User: The target is an acylphosphatase from Frankiaceae.

Target sequence: MPTPPSQSATSATVGGGSAGSVEPIRLTASVFGLVQGVGFRDYVRTKGRRLGLVGSATNRPDGGVDVIAEGPAEGCDALLELLVTGHTPGRTDRVEHAIGPAVGGLAGFVRR

Starting antibody Fv: VH: QITLKESGPTLVKPTQTLTLTCTVSGFSLTSYNVHWIRQPPGKALEWLGVIYHDGTTEYNAAFMSRLTITKDNSKNQVVLTMNNMDPVDTATYYCARTPKYEGHFDYWGQGTLVTVSS VL: DIQMTQSPSSLSASVGDRVTITCKASQDVELFLAWYQQKPGKAPKLLIYDAFRRHTGVPDRFSGSGYGTDFTFTISSLQPEDIATYFCQQSRELPYTFGQGTKLEIK

Co-folded model of the target and the binder:
Amino acid sequence: MPTPPSQSATSATVGGGSAGSVEPIRLTASVFGLVQGVGFRDYVRTKGRRLGLVGSATNRPDGGVDVIAEGPAEGCDALLELLVTGHTPGRTDRVEHAIGPAVGGLAGFVRR
Amino acid sequence: QITLKESGPTLVKPTQTLTLTCTVSGFSLTSYNVHWIRQPPGKALEWLGVIYHDGTTEYNAAFMSRLTITKDNSKNQVVLTMNNMDPVDTATYYCARTPKYEGHFDYWGQGTLVTVSS
Amino acid sequence: DIQMTQSPSSLSASVGDRVTITCKASQDVELFLAWYQQKPGKAPKLLIYDAFRRHTGVPDRFSGSGYGTDFTFTISSLQPEDIATYFCQQSRELPYTFGQGTKLEIK
Repeated sequence: MPTPPSQSATSATVGGGSAGSVEPIRLTASVFGLVQGVGFRDYVRTKGRRLGLVGSATNRPDGGVDVIAEGPAEGCDALLELLVTGHTPGRTDRVEHAIGPAVGGLAGFVRR
Repeated sequence: QITLKESGPTLVKPTQTLTLTCTVSGFSLTSYNVHWIRQPPGKALEWLGVIYHDGTTEYNAAFMSRLTITKDNSKNQVVLTMNNMDPVDTATYYCARTPKYEGHFDYWGQGTLVTVSS
Repeated sequence: DIQMTQSPSSLSASVGDRVTITCKASQDVELFLAWYQQKPGKAPKLLIYDAFRRHTGVPDRFSGSGYGTDFTFTISSLQPEDIATYFCQQSRELPYTFGQGTKLEIK
């Protein structure tokens, strides 16, 4: 919310508590463009944590970045909007994405 | 056009309760969070608290025993109530909004100076 | 609470000069740092958010950088209308806190 996102160890959220869905979802996205070596993964990690999400941002061999995020639907939607609009470091040329049910097994939001 | 405007008394006596109303236009209170921030003369801004888009609230611990923030989404109004005013509470009081998941204040009201004195 | 300390507290510069203001957070605020302009008797105006992003309508001469605890705000070529107090704000955690401000004057 910011709550916090502004975030204590017990909560990482910025917005108020209530989400439209109690069931977490998974966003998977592949982001192509000038997105490696420009702070993109750190930006995504930081914004993801602020949105109450767990996941990862991983450099691809082809120069893109794979993003996985799980959590509240509103948070995943906000992160996706950020990615597709290109409001991120570097230059976004194309984003491929999918939404599905959460799989679990993720801790924190990490960059790889 | 996005606007926020503070209204209420400009002079309050010590121990009295201050009530300020922030009237907003050009956006929905269900899509943005509204904060109260004050600026004592010549000093840095102090964050007082927030009411989020979903109606939950958070307060600065330094003031939380004296603060209540409420809103009426249909009237586009956010109300700050601050009890037991003291001369050190003299400040310009602002309401300002943040986007739903952000902490930067993209629009501010013009502010209202509240003087607390005998 | 996270303390935000700005440097310098005031400065004078000529039209056309490059102006640099710094902001230091007492704890890691990641990129959650904004810069505001405030003219006397007026409400603050957002210039920069997420440490480096220009808010809509803000001229290109305003820029920001930094991550973590050390942040820089730059006006690349000072204009007469840039006379104001500038301050930073962290939104990493509540309560949100503000720098004390840097008063900018024209020589």

Reply: Every structure and effect on binding described here comes from computation, not from experiment.

User: Numbering sequentially along each chain, what does light S91T do?

Reply: Light Ser91, in CDR-L3, has no assignable contacts, because the starting antibody cannot be placed reliably on the target. Computed binding is about unchanged. Placement stays uncertain with the added methyl group, and the start remains the working design.

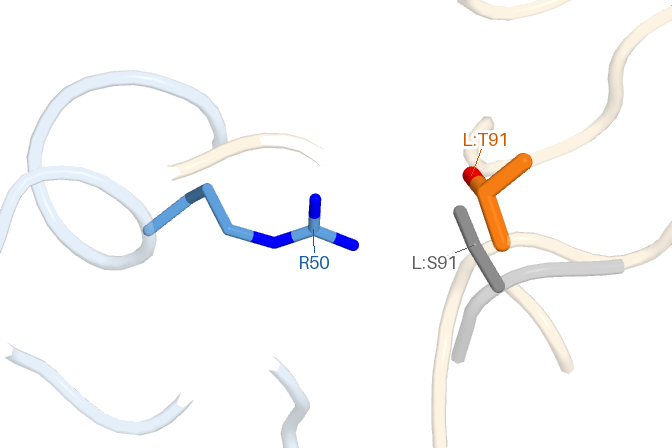
Light S91T near target Arg50, with the old side chain gray, the new one orange and the target blue. The close-ups each come from a single predicted structure, whose polar contacts are dashed; the text follows the consensus of the predictions, so the two can differ.

User: What about heavy Y52K/E102Y?

Reply: These changes replace a CDR-H2 tyrosine and a CDR-H3 glutamate, both with unknown partners. The variant scores below the start and is dropped. It has no dependable pose, and neither change can be blamed alone.

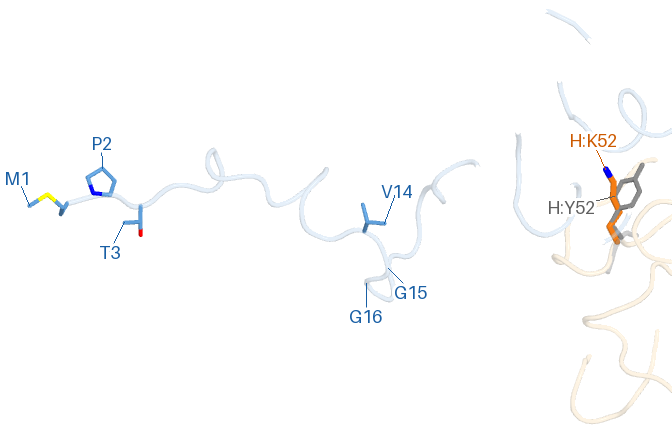
Heavy Y52K with target Met1 to Thr3 and Val14 to Gly16.

User: And heavy G103Q/light Y96I?

Reply: This gives a CDR-H3 glycine a side chain and removes a CDR-L3 ring, again without known contacts. Computed binding goes down. The complex remains too uncertain to show why.

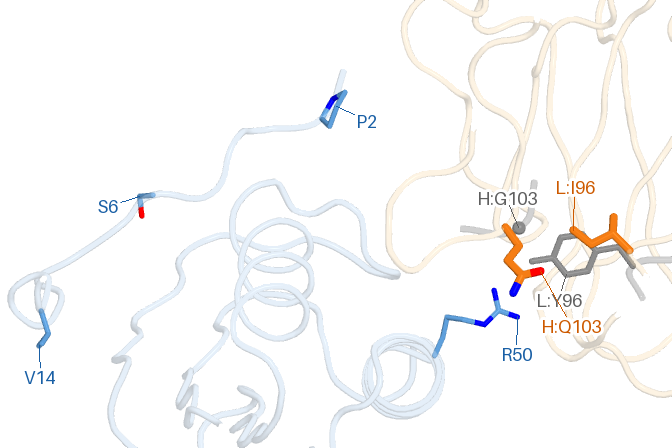
Heavy G103Q/light Y96I with target Pro2, Ser6, Val14 and Arg50.

User: How does light D50M fare?

Reply: A CDR-L2 aspartate, its partners also unresolved, becomes hydrophobic. The change is predicted to be damaging. The lost charge may matter, but there is no trustworthy structure to check.

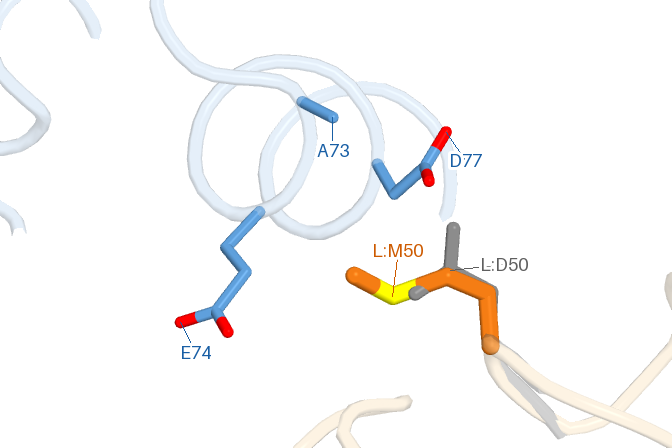
Light D50M with target Ala73, Glu74 and Asp77.

User: What about heavy Y52K alone?

Reply: Heavy Tyr52, with no established contacts, gives way to a flexible, positive side chain. Computed binding goes up, and this becomes the working design. The antibody now has a definite pose, yet the lysine holds no lasting contact, so the gain is unexplained. The earlier pair's decline therefore points to heavy E102Y.

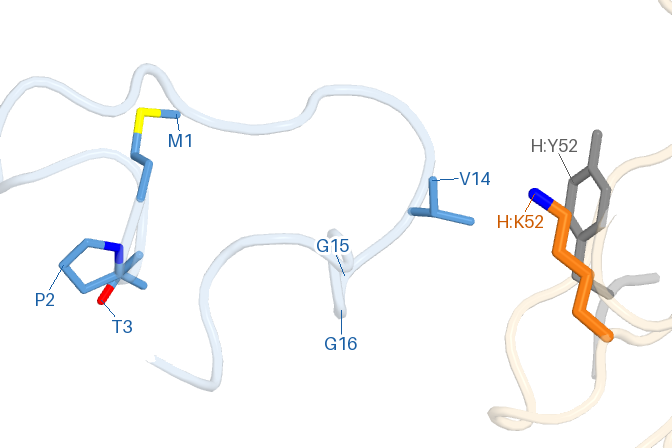
Heavy Y52K alone with target Met1 to Thr3 and Val14 to Gly16.

User: What does light E30D do?

Reply: Light Glu30, in CDR-L1, forms a salt bridge with target Arg49. The modelled interaction gets weaker. Aspartate keeps the bridge, but the antibody sits differently, perhaps to accommodate the shorter reach. Glutamate stays.

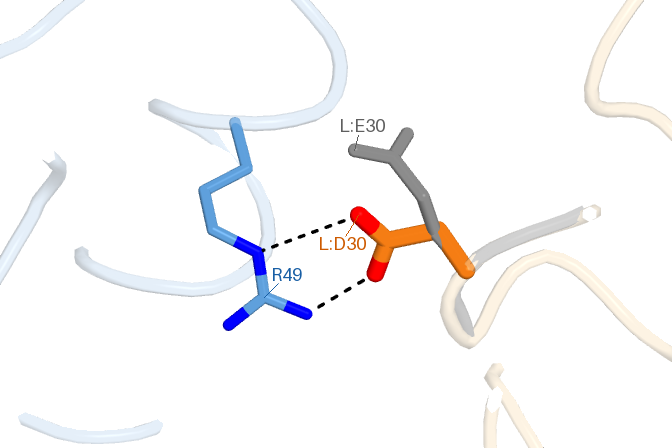
Light E30D beside target Arg49.

User: And light F32L?

Reply: Light Phe32, also in CDR-L1, rests against target Thr46 and Arg50. Leucine is predicted to be tolerated, with no gain, and is not adopted. It covers the same residues, suggesting the ring is dispensable. As the pose adjusts, light Glu30 gains a hydrogen bond to target Thr46, while light Ser91 loses one to target Arg50.

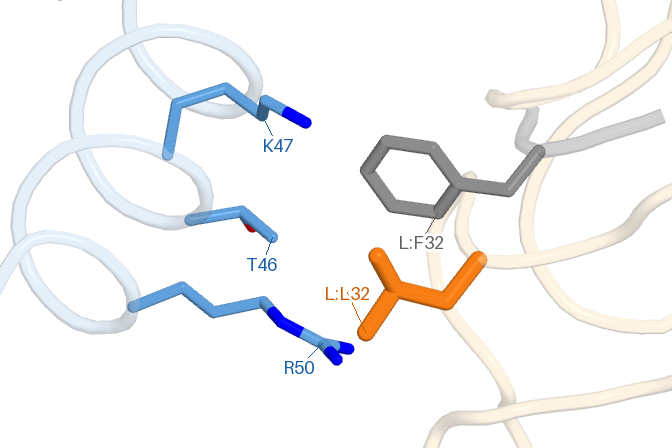
Light F32L with target Thr46, Lys47 and Arg50.

User: What happens with light L31F/R92F?

Reply: Light Leu31 lies against target Tyr43 and Thr46, while light Arg92, in CDR-L3, only grazes target Arg50. The variant scores above the working design and replaces it. Light Phe31 meets target Asp42 and Tyr43, and the backbone of light Phe92 hydrogen-bonds to target Arg50. The antibody moves, bonding light Glu30 to target Thr46 but breaking the bonds from heavy Tyr101 and light Ser91 to target Arg50. Aromatic packing or less positive charge near that arginine could help, but the changes cannot be credited separately.

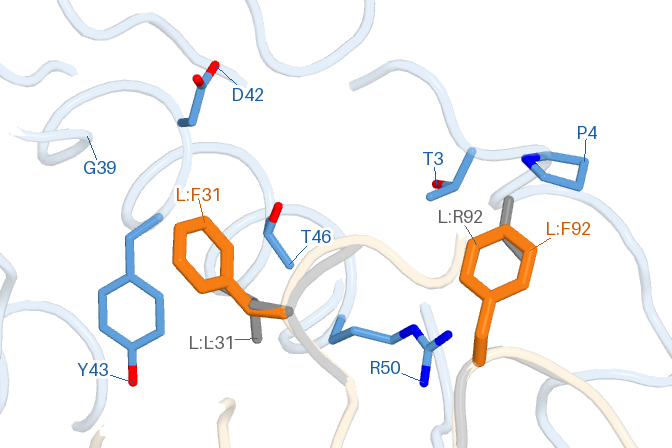
Light L31F/R92F with target Asp42, Tyr43, Thr46 and Arg50.

User: How about heavy K100T?

Reply: Heavy Lys100, in CDR-H3, makes a salt bridge with target Glu74. Computed binding goes down. Threonine finds no stable partner, probably because it lacks both the length and the charge, so lysine is retained.

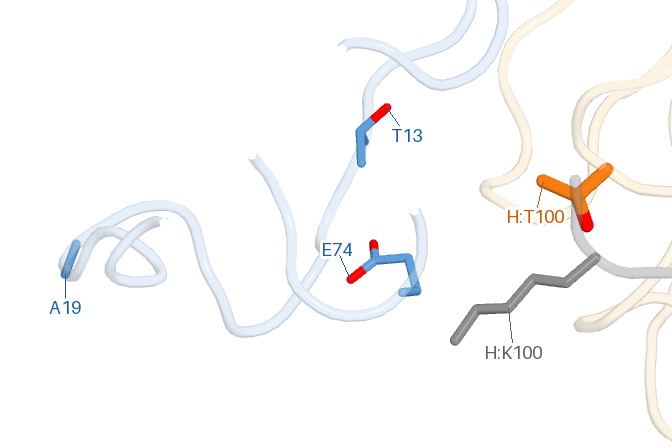
Heavy K100T with target Thr13, Ala19 and Glu74.

User: And light E30P/R53D?

Reply: Light Glu30 hydrogen-bonds to target Thr46. Light Arg53, in CDR-L2, bonds to target Tyr43 and His87, though it sits near the like charge of target Lys47. The variant scores far below the working design, and no reliable pose survives. Proline cannot supply a side-chain hydrogen bond, and aspartate lacks arginine's reach and donors, so either could contribute.

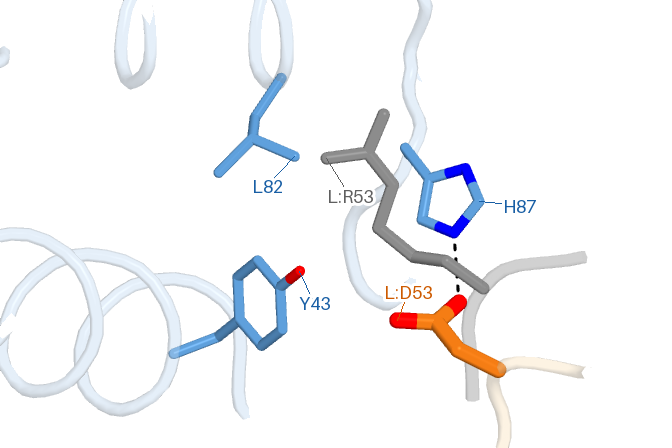
Light R53D with target Tyr43, Leu82 and His87.

User: What does heavy Y101K do?

Reply: Heavy Tyr101, in CDR-H3, leans on target Leu51 and Glu74. The change is predicted to be damaging. Lysine still touches target Leu51 but forms no salt bridge with the glutamate, so a broad ring seems more useful here than a complementary charge.

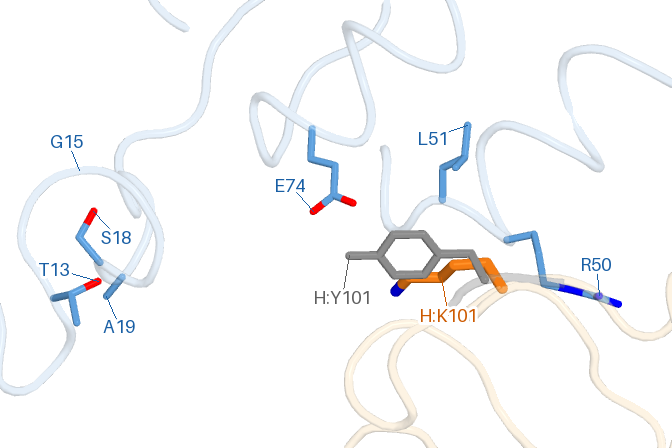
Heavy Y101K with target Arg50, Leu51 and Glu74.

User: What about light E93A?

Reply: Light Glu93, in CDR-L3, has no consistent target partner. Computed binding stays about level. Alanine has none either, suggesting this side chain contributes little, and the working design is unchanged.

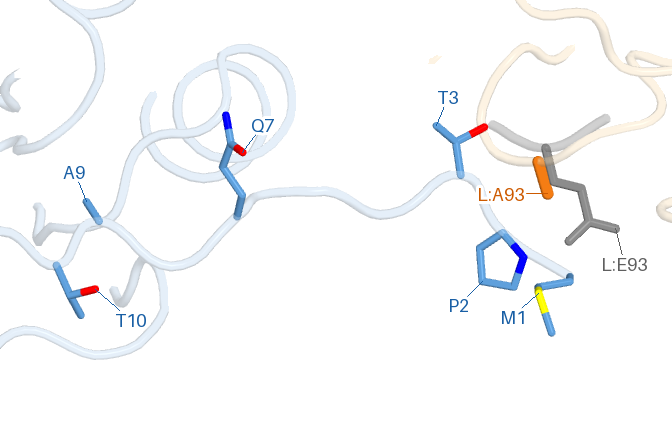
Light E93A with target Met1 to Thr3, Gln7, Ala9 and Thr10.

User: And heavy E102L?

Reply: Heavy Glu102 forms a salt bridge with target Lys47. The modelled interaction gets much weaker, and the antibody can no longer be placed with confidence. Together with the earlier tyrosine substitution, this suggests the negative charge anchors CDR-H3 to the target's basic helix.

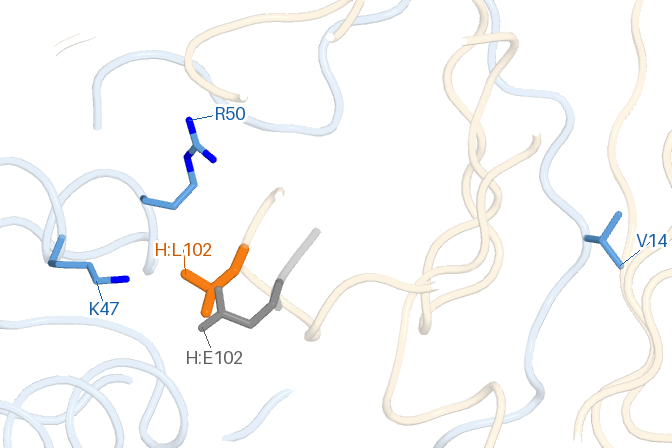
Heavy E102L with target Val14, Lys47 and Arg50.

User: How does heavy E58M fare?

Reply: Heavy Glu58, in CDR-H2, makes no persistent contact. Methionine is predicted to be tolerated but no better, and is not kept. It does not engage the target either, which likely explains the indifference.

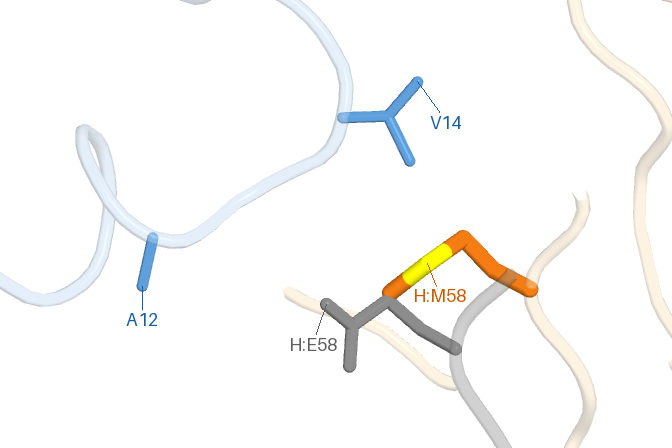
Heavy E58M with target Ala12 and Val14.

User: What happens with light F52G?

Reply: Light Phe52, in CDR-L2, nestles against target Tyr43 and the target loop residues Thr88 and Pro89. Computed binding goes down. Glycine loses that packing, and hydrogen bonds from light Glu30 to target Thr46 and light Arg53 to target His87 disappear. Light Phe31 picks up target Thr46 and Lys47, apparently too little to replace the missing ring.

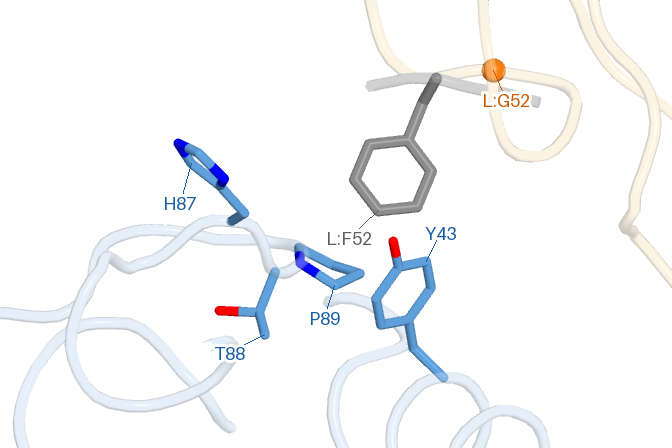
Light F52G with target Tyr43, His87, Thr88 and Pro89.

User: And light R53T?

Reply: Light Arg53 lies against target His87 and hydrogen-bonds to it and to target Tyr43. This variant scores below the working design. Threonine keeps none of those contacts, so their value seems to outweigh any repulsion from target Lys47.

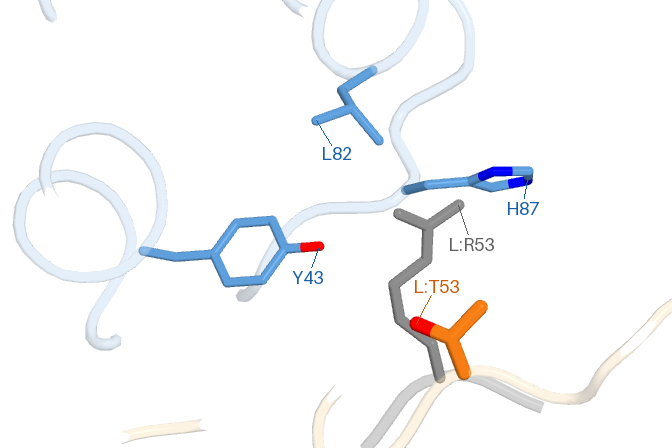
Light R53T with target Tyr43, Leu82 and His87.

User: What about heavy K52R/light F52W?

Reply: Heavy Lys52 has no regular partner, while light Phe52 covers target Tyr43, Thr88 and Pro89. The pair is predicted to be severely damaging and is dropped. Yet the arginine brushes target Thr3, and the tryptophan adds target His87 to the existing packing. Heavy Tyr101 also bonds to target Glu74, and light Phe31 reaches target Thr46. These contacts do not explain the loss, and neither change is isolated.

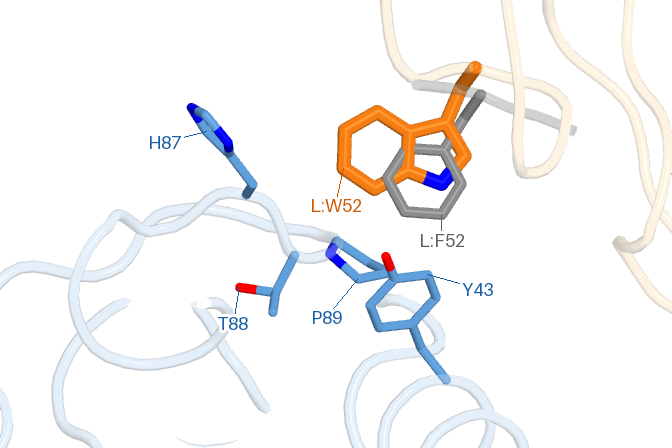
Light F52W with target Tyr43, His87, Thr88 and Pro89.

User: What does light F32E do?

Reply: Light Phe32 offers an uncharged ring to target Thr46 and Arg50. Computed binding goes up sharply, making this the working design. Glutamate preserves the packing and adds a salt bridge to target Arg50. With the accompanying shift, heavy Tyr101 hydrogen-bonds to target Glu74, and light framework Tyr67 meets target Asp42 and bonds to target Arg45. Since leucine packs on the same residues without benefit in an earlier design, charge pairing is the likely advantage.

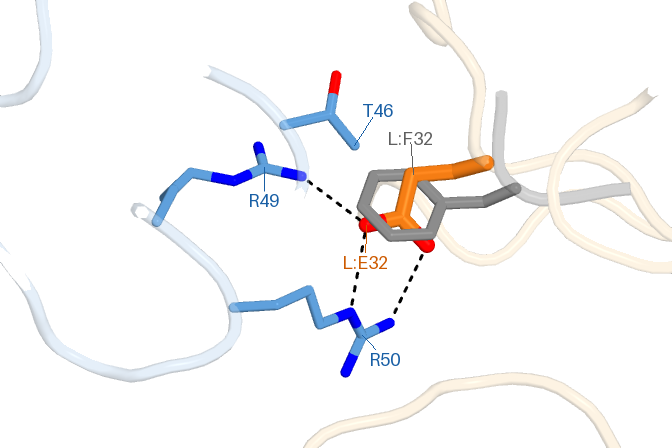
Light F32E with target Thr46, Arg49 and Arg50.

User: Which design is best overall?

Reply: The one carrying heavy Y52K and light L31F/F32E/R92F scores far above the start and has a confidently predicted interface.

Its sequence: VH: QITLKESGPTLVKPTQTLTLTCTVSGFSLTSYNVHWIRQPPGKALEWLGVIKHDGTTEYNAAFMSRLTITKDNSKNQVVLTMNNMDPVDTATYYCARTPKYEGHFDYWGQGTLVTVSS VL: DIQMTQSPSSLSASVGDRVTITCKASQDVEFELAWYQQKPGKAPKLLIYDAFRRHTGVPDRFSGSGYGTDFTFTISSLQPEDIATYFCQQSFELPYTFGQGTKLEIK

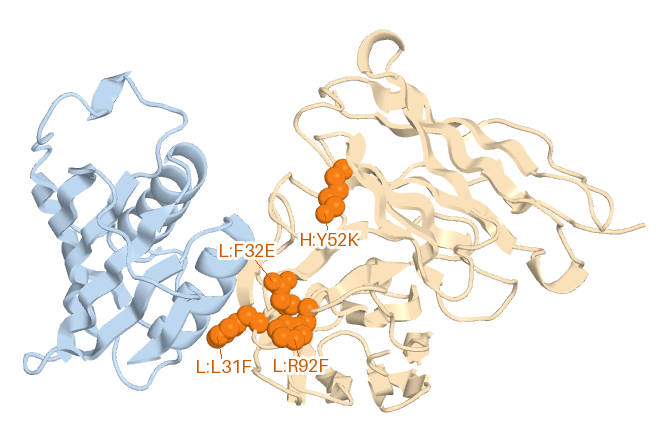
The final complex, with the target pale blue, the antibody pale orange and the changed side chains as orange spheres.

User: What does this target want from a binder?

Reply: The predictions favor acidic side chains facing its basic helix: light Glu32 for target Arg50, heavy Glu102 and light Asp50 for target Lys47, and light Glu30 for a hydrogen bond to target Thr46. Light Tyr96 and backbone bonds from light Ser91 and heavy Glu102 also hold target Arg50.

On either side, they favor aromatic rings alongside a long, positive side chain. Light Phe31, Phe52 and Arg53 surround target Tyr43 and the target's His87 to Pro89 loop, with light Tyr67 at target Asp42 and Arg45. Heavy Lys100 and Tyr101 engage target Glu74, the tyrosine also covering target Leu51. Lysine is preferred to tyrosine at heavy 52, for no visible reason, while heavy 58 and light 93 appear permissive.

The predictions disfavor neutralizing the salt-bridging residues, shortening light Glu30 or Arg53, and removing the rings of light Phe52 or heavy Tyr101. They also disfavor heavy K52R/light F52W, where added contact comes with much weaker computed binding.